# Shaping a minibinder for small redox-active disulfide protein 2

The target is bacterial small redox-active disulfide protein 2.

Target sequence: MKTIKVLGPGCPKCKTMFHNVEEAVKQLGIDAEITKVEDIEEMMKYNVLTTPVLVIDEQIKIKGRIAQIDEIKDLLK

Starting binder sequence: PSSAEENVRRIRIIIRALELLLQSDEVDEDFLEAMERVIRELLRELGVGELADAVVRAMRRRDREEMRRLIRIFRRMAAAQ

Every structure and binding outcome here is a prediction from a modelled interface, not a measurement.

## Round 1: R10A + D30Y + V38S

In the starting binder, our first reference, R10 on helix 1 has no steady target contact. On helix 2, D30 grazes target C11 and V38 rests on target I40. What do these substitutions do?

Result: Predicted affinity rises, and this variant becomes the reference. Y30 lies against target C11 and P12, S38 only brushes target I40, and binder F31 gains target M44. The ring covering a nonpolar patch is a plausible cause, though no substitution is tested alone.

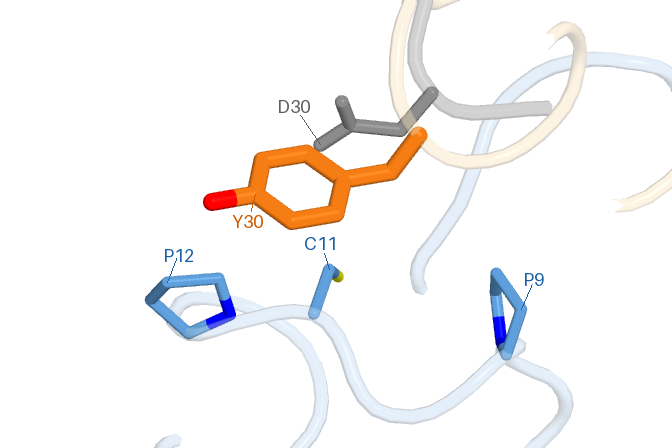
D30Y beside target P9, C11 and P12, with the old side chain gray, the new one orange and target residues blue. Dashes in these pictures mark polar contacts in a single prediction; the discussion ignores those that don't recur across predictions.

## Round 2: R9L + L20K + S38P

Binder R9 forms a salt bridge with target E41, L20 on helix 1 covers target M44, N47 and L49, and S38 skims target I40. How do leucine, lysine and proline compare?

Result: Predicted affinity falls sharply, and no reliable bound arrangement emerges. A lost salt bridge, a charge on a greasy patch and a proline within a helix could each contribute.

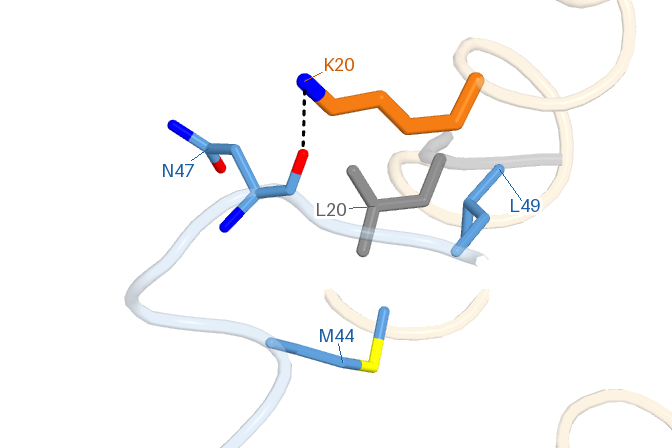
L20K with target M44, N47 and L49.

## Round 3: R16I

On binder helix 1, R16 leans on target M44 and hydrogen-bonds to target N47. What happens with isoleucine?

Result: Predicted affinity falls. I16 still meets target M44, and binder F31 gains target T50, but the hydrogen bond is gone. This position probably benefits from a long side chain with a polar tip.

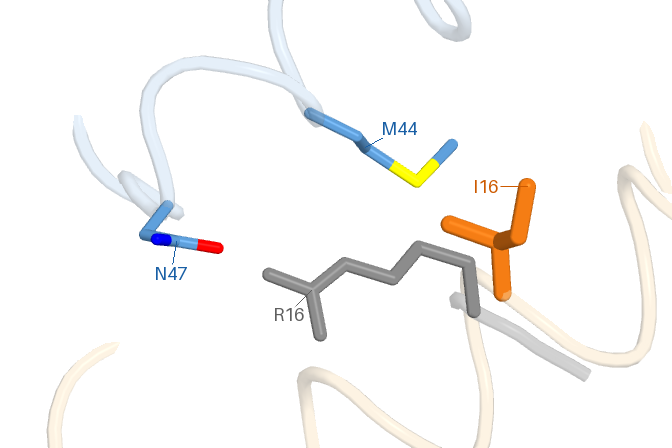
R16I with target M44 and N47.

## Round 4: D28H + F31D

In the binder's loop, D28 pairs backbones with target L49 and hydrogen-bonds to target T51. On helix 2, F31 sits among target I40, M43, M44, L49 and T51. What follows from replacing both?

Result: There is a large fall in predicted affinity, with no dependable placement of the binder. Aspartate at 31 would bury a charge, and histidine may not reproduce the bonds to target T51.

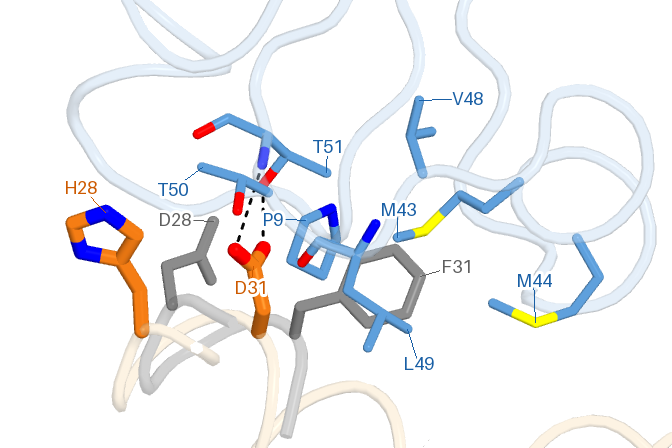
D28H and F31D near target M43, M44, L49 and T51.

## Round 5: Y30L + A34L + M35I

Along binder helix 2, Y30 touches target C11 and P12, A34 target P9, and M35 target I40 and L49. How do branched hydrocarbon side chains fare?

Result: Predicted affinity falls steeply, leaving the complex uncertain. All the newcomers are nonpolar, so shape may be at issue: a missing ring, extra bulk at 34 or less flexibility at 35.

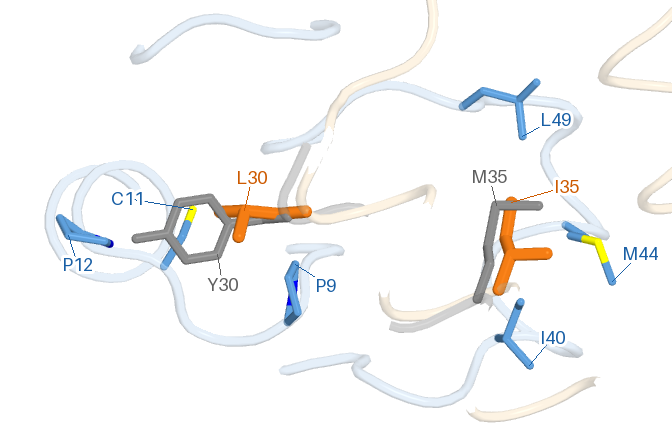
Y30L and M35I near target C11, P12, I40 and L49.

## Round 6: E45T

Binder E45, on helix 2, has no lasting partner on the target. Does trading its charge for threonine matter?

Result: Predicted affinity is about the same, and the reference stays. T45 finds no partner either, which probably explains why.

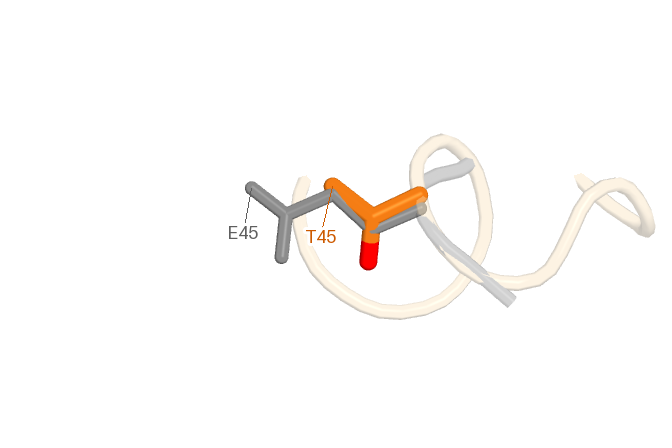
E45T, with no target residue close enough to draw.

## Round 7: F31V

Binder F31 contacts target I40, M43, M44, L49 and T51. What does the much smaller valine do here?

Result: Predicted affinity rises, and V31 joins the reference. It keeps target L49 and T51, adds P9, and gives up I40, M43 and M44; binder A34 loses target P9. The contacts alone do not explain the gain, though valine may fit against the target's loops with less strain.

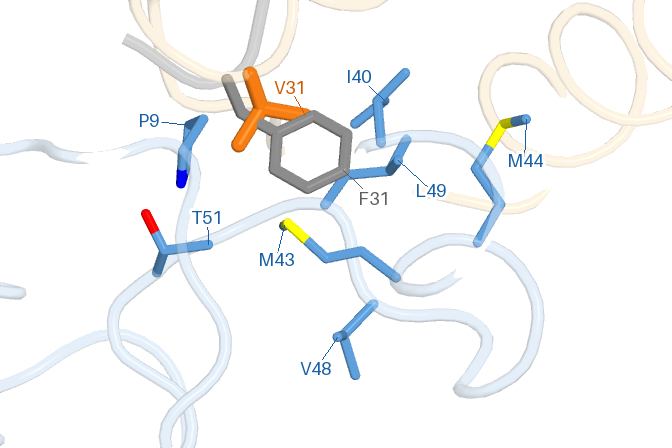
F31V among target P9, I40, M43, M44, L49 and T51.

## Round 8: I13V + R16K

On binder helix 1, I13 rests against target E41, while R16 hydrogen-bonds to target N47. What comes of shortening both?

Result: The pair brings a rise in predicted affinity and is carried forward. V13 still touches target E41, and K16 keeps the bond to target N47 while also lying on M44. Lysine's flexible stem and charged tip may suit this mixed surface, but either substitution could be responsible.

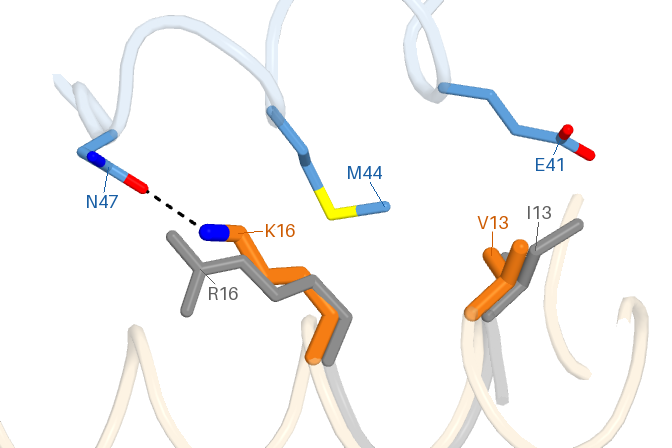
I13V and R16K with target E41, M44 and N47.

## Round 9: L20F

Binder L20 nestles against target M44, N47 and L49. How does an aromatic ring compare?

Result: Predicted affinity falls a long way. F20 retains target N47 and L49 but not M44. Binder L21 loses target L49, and binder D28 loses both its backbone bond to target L49 and its contact with T50. The ring seems to pry neighbouring residues off the target.

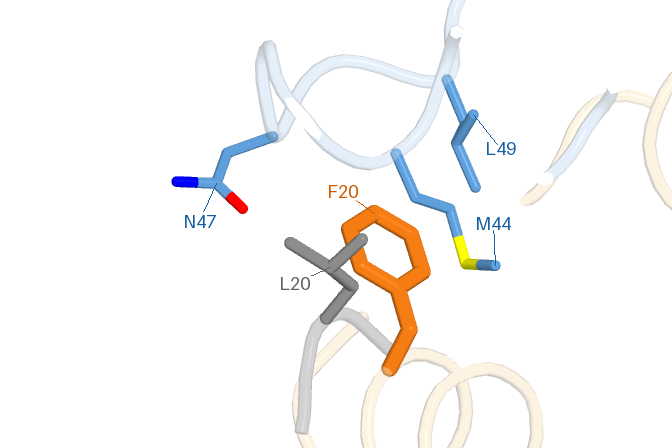
L20F with target M44, N47 and L49.

## Round 10: E33R + E41R + A54P

Binder E33 and E41 on helix 2, and A54 on helix 3, make no steady target contact. What do two charge reversals and a proline bring?

Result: Predicted affinity holds roughly level, so the reference is kept. Binder R41 forms a salt bridge with target E41, and binder S38 hydrogen-bonds to that same glutamate; R33 and P54 remain unengaged. Competition from water may make the new bonds worth little, or the other substitutions may offset them.

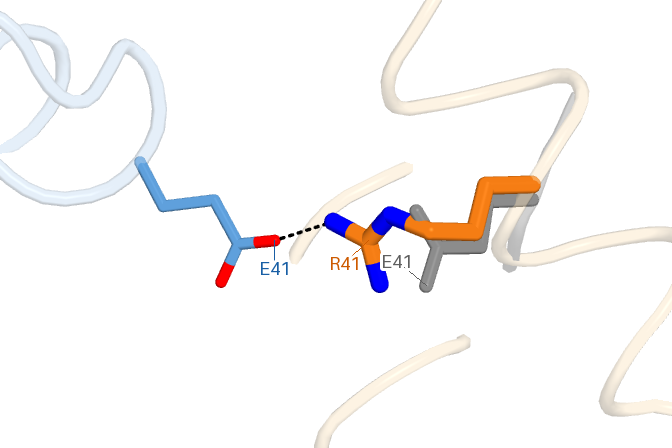
Binder E41R beside target E41.

## Round 11: A4R

Binder A4, early in helix 1, does not consistently meet the target. What does a long, positive side chain change?

Result: Predicted affinity hardly moves, and A4 stays. R4 makes no steady contact either, presumably lying outside the interface.

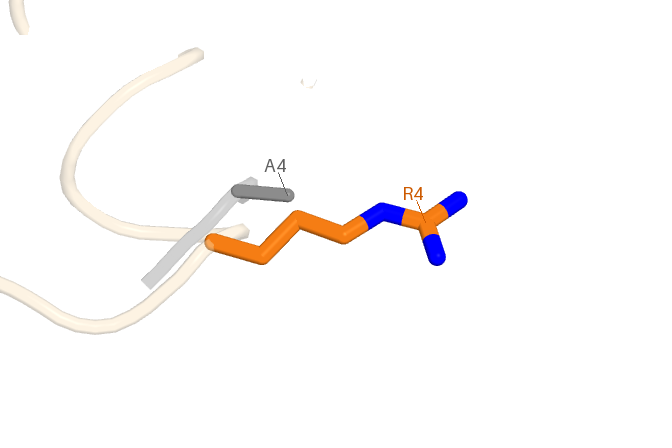
A4R, with no target residue near enough to show.

## Round 12: L20M + L21K

Binder L20 touches target M44, N47 and L49, and its helix neighbour L21 also rests on target L49. How do methionine and lysine serve?

Result: The fall in predicted affinity is large. M20 keeps the same partners, but K21 only grazes target L49, and binder D28 loses target T50. Poorer nonpolar cover for target L49 is a likely cause, although M20 may share the blame.

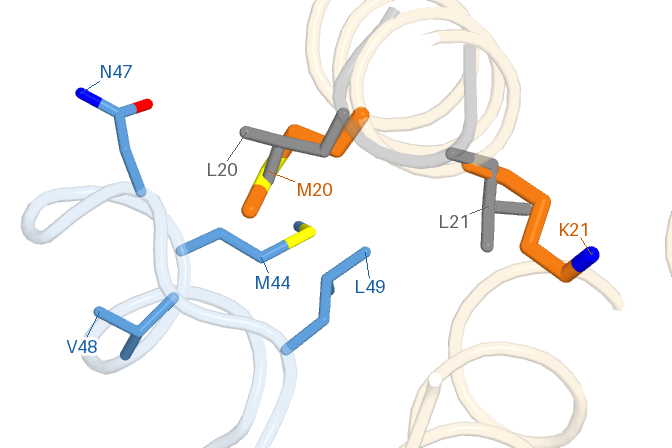
L20M and L21K with target M44, N47, V48 and L49.

## Round 13: L20F + D28S + A34Y

Binder L20 meets target M44, N47 and L49, D28 holds target L49 through T51, and A34 touches target I40. What happens with two rings and a serine?

Result: Predicted affinity falls heavily, and the binder has no trustworthy placement. L20F is already costly alone, so this says little about the other two substitutions.

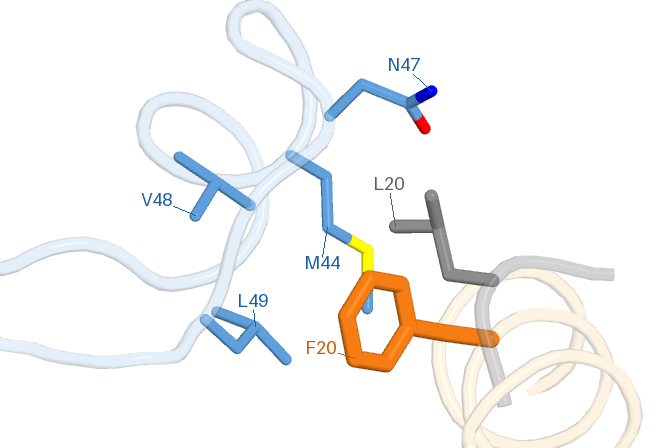
L20F near target M44, N47, V48 and L49.

## Round 14: L21F + E26D + V27A

Binder L21 and loop residue V27 both press on target L49, while E26 brushes target L49 and T50. What if their sizes change but their chemical character stays?

Result: Predicted affinity falls. F21 and A27 still meet target L49, and D26 settles on target T50, which binder D28 loses. The fit around target L49 may be less snug despite similar contacts.

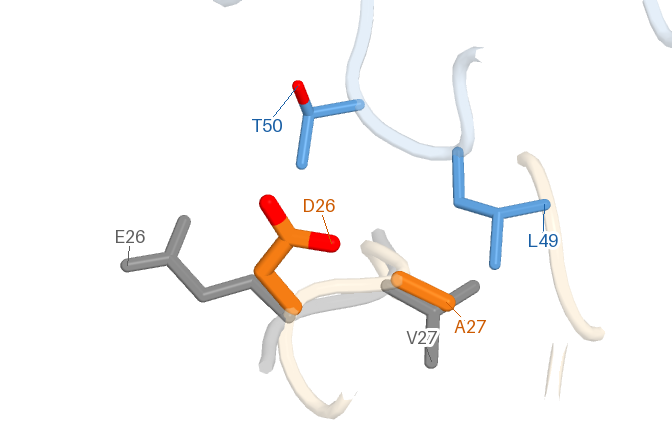
E26D and V27A with target L49 and T50.

## Round 15: R9H + A34F + S38W

Binder R9 pairs its charge with target E41, A34 sits on target I40, and S38 skims target I40 and E41. Where do three rings take the design?

Result: Predicted affinity falls sharply. H9 hydrogen-bonds to target E41, F34 reaches target P9 and I40, and W38 spreads over target I40, E41 and M44. The lost salt bridge, or crowding along helix 2, may outweigh the added contact.

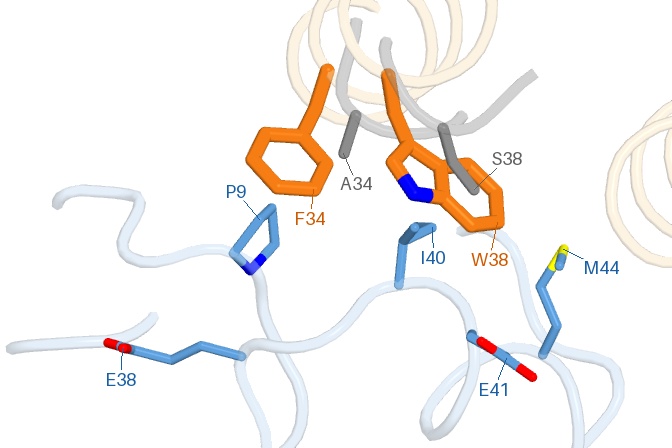
A34F and S38W near target P9, I40, E41 and M44.

## Round 16: V31I + M35E + L42G

On binder helix 2, V31 contacts target P9, L49 and T51, M35 spans target I40 and L49, and L42 grazes target E41. How does this trio of substitutions fare?

Result: Predicted affinity falls far below the reference, with no convincing complex. Glutamate would put a charge between nonpolar residues, and glycine may loosen the helix; isoleucine's share is unknown.

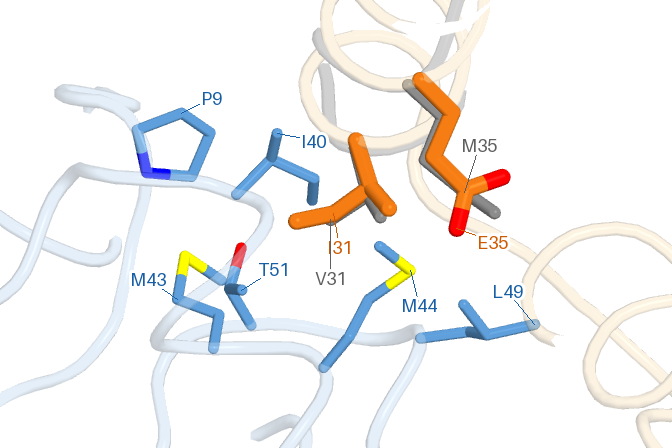
V31I and M35E near target P9, I40, L49 and T51.

## Round 17: V27F + V31M + A34V

Binder V27 rests on target L49, V31 on target P9, L49 and T51, and A34 on target I40. What if each grows but stays nonpolar?

Result: A steep fall in predicted affinity follows. F27 keeps target L49, M31 meets target I40, M43 and L49, and V34 and Y30 both add target P9. However, binder A17 loses target M44, and D28 loses target T50 and a hydrogen bond to T51. The combined bulk probably shifts the binder.

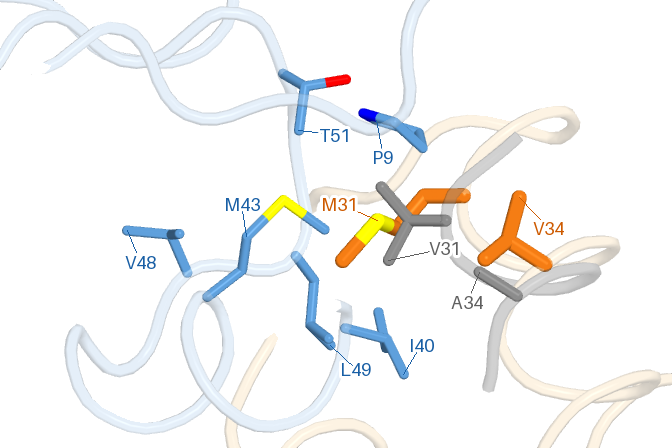
V31M and A34V near target P9, I40, M43, L49 and T51.

## Round 18: K16R + V31K

Binder K16 lies on target M44 and bonds to N47, while V31 sits against target P9, L49 and T51. What do arginine and lysine do in their places?

Result: Predicted affinity falls greatly, and the bound arrangement is uncertain. Earlier references tolerate R16, so a buried charge at 31 is the likelier cause.

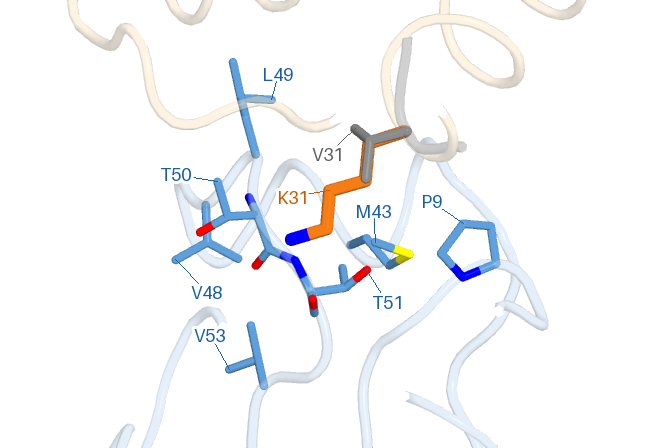
V31K laid onto the earlier design's pose, near target P9, M43, L49 and T51.

## Round 19: L20H + M35Q

Binder L20 covers target M44, N47 and L49, and M35 touches target I40 and L49. How do polar side chains of similar size compare?

Result: Predicted affinity falls by a wide margin, without a reliable model of the complex. Both substitutions would bring polar groups against target L49, probably costing them their hydration with little in return.

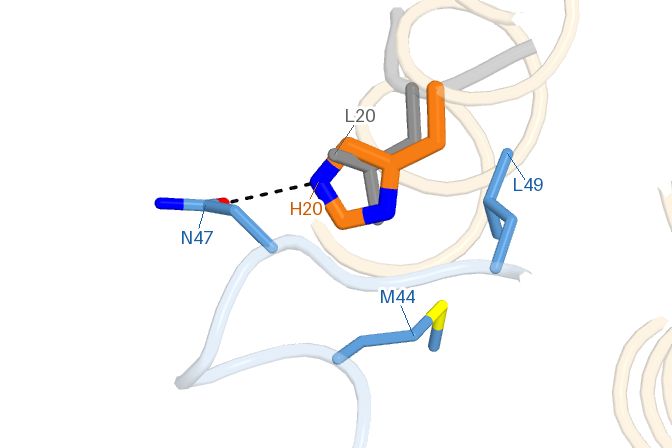
L20H with target M44, N47 and L49.

## The design with R10A + I13V + R16K + D30Y + F31V + V38S

The best design is the reference from round 8. Its predicted affinity is far above that of the start, and its interface is modelled with confidence.

Final binder sequence: PSSAEENVRAIRVIIKALELLLQSDEVDEYVLEAMERSIRELLRELGVGELADAVVRAMRRRDREEMRRLIRIFRRMAAAQ

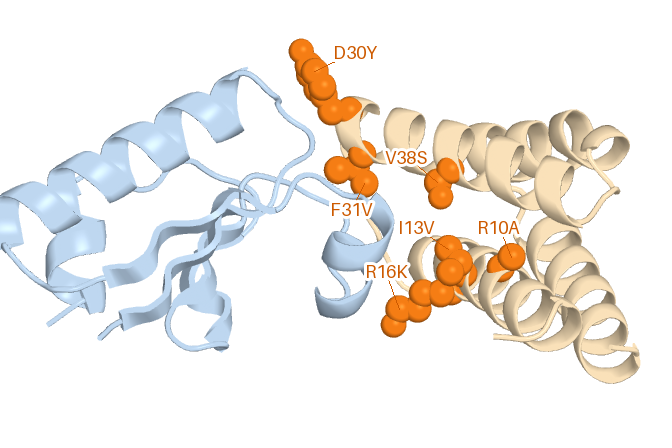
The whole final complex, with the target pale blue, the binder pale orange and side chains that differ from the start as orange spheres.

## What this target wants from a binder

The predictions favor moderately sized nonpolar side chains around target L49, supplied by binder L20, L21, V27, V31 and M35. Single substitutions show leucine preferred to phenylalanine at 20, and valine to phenylalanine at 31. Small binder residues A17 and A34 lie against target M44 and I40, respectively.

Around this patch, the favored designs keep binder D28 hydrogen-bonded to target L49 and T51, a long donor such as lysine at 16 for target N47, and R9 paired with target E41, which binder V13 also touches. Binder Y30 covers target C11 and P12. Positions 9, 13, 28 and 30 change only alongside others, so their individual worth is less certain.

The predictions argue against charged or polar residues in the nonpolar patch, and against bulk that disturbs the binder's loop at D28. Substitutions outside the interface do little in rounds 6 and 11, and extra contacts need not raise predicted affinity: close fit appears to matter more than size.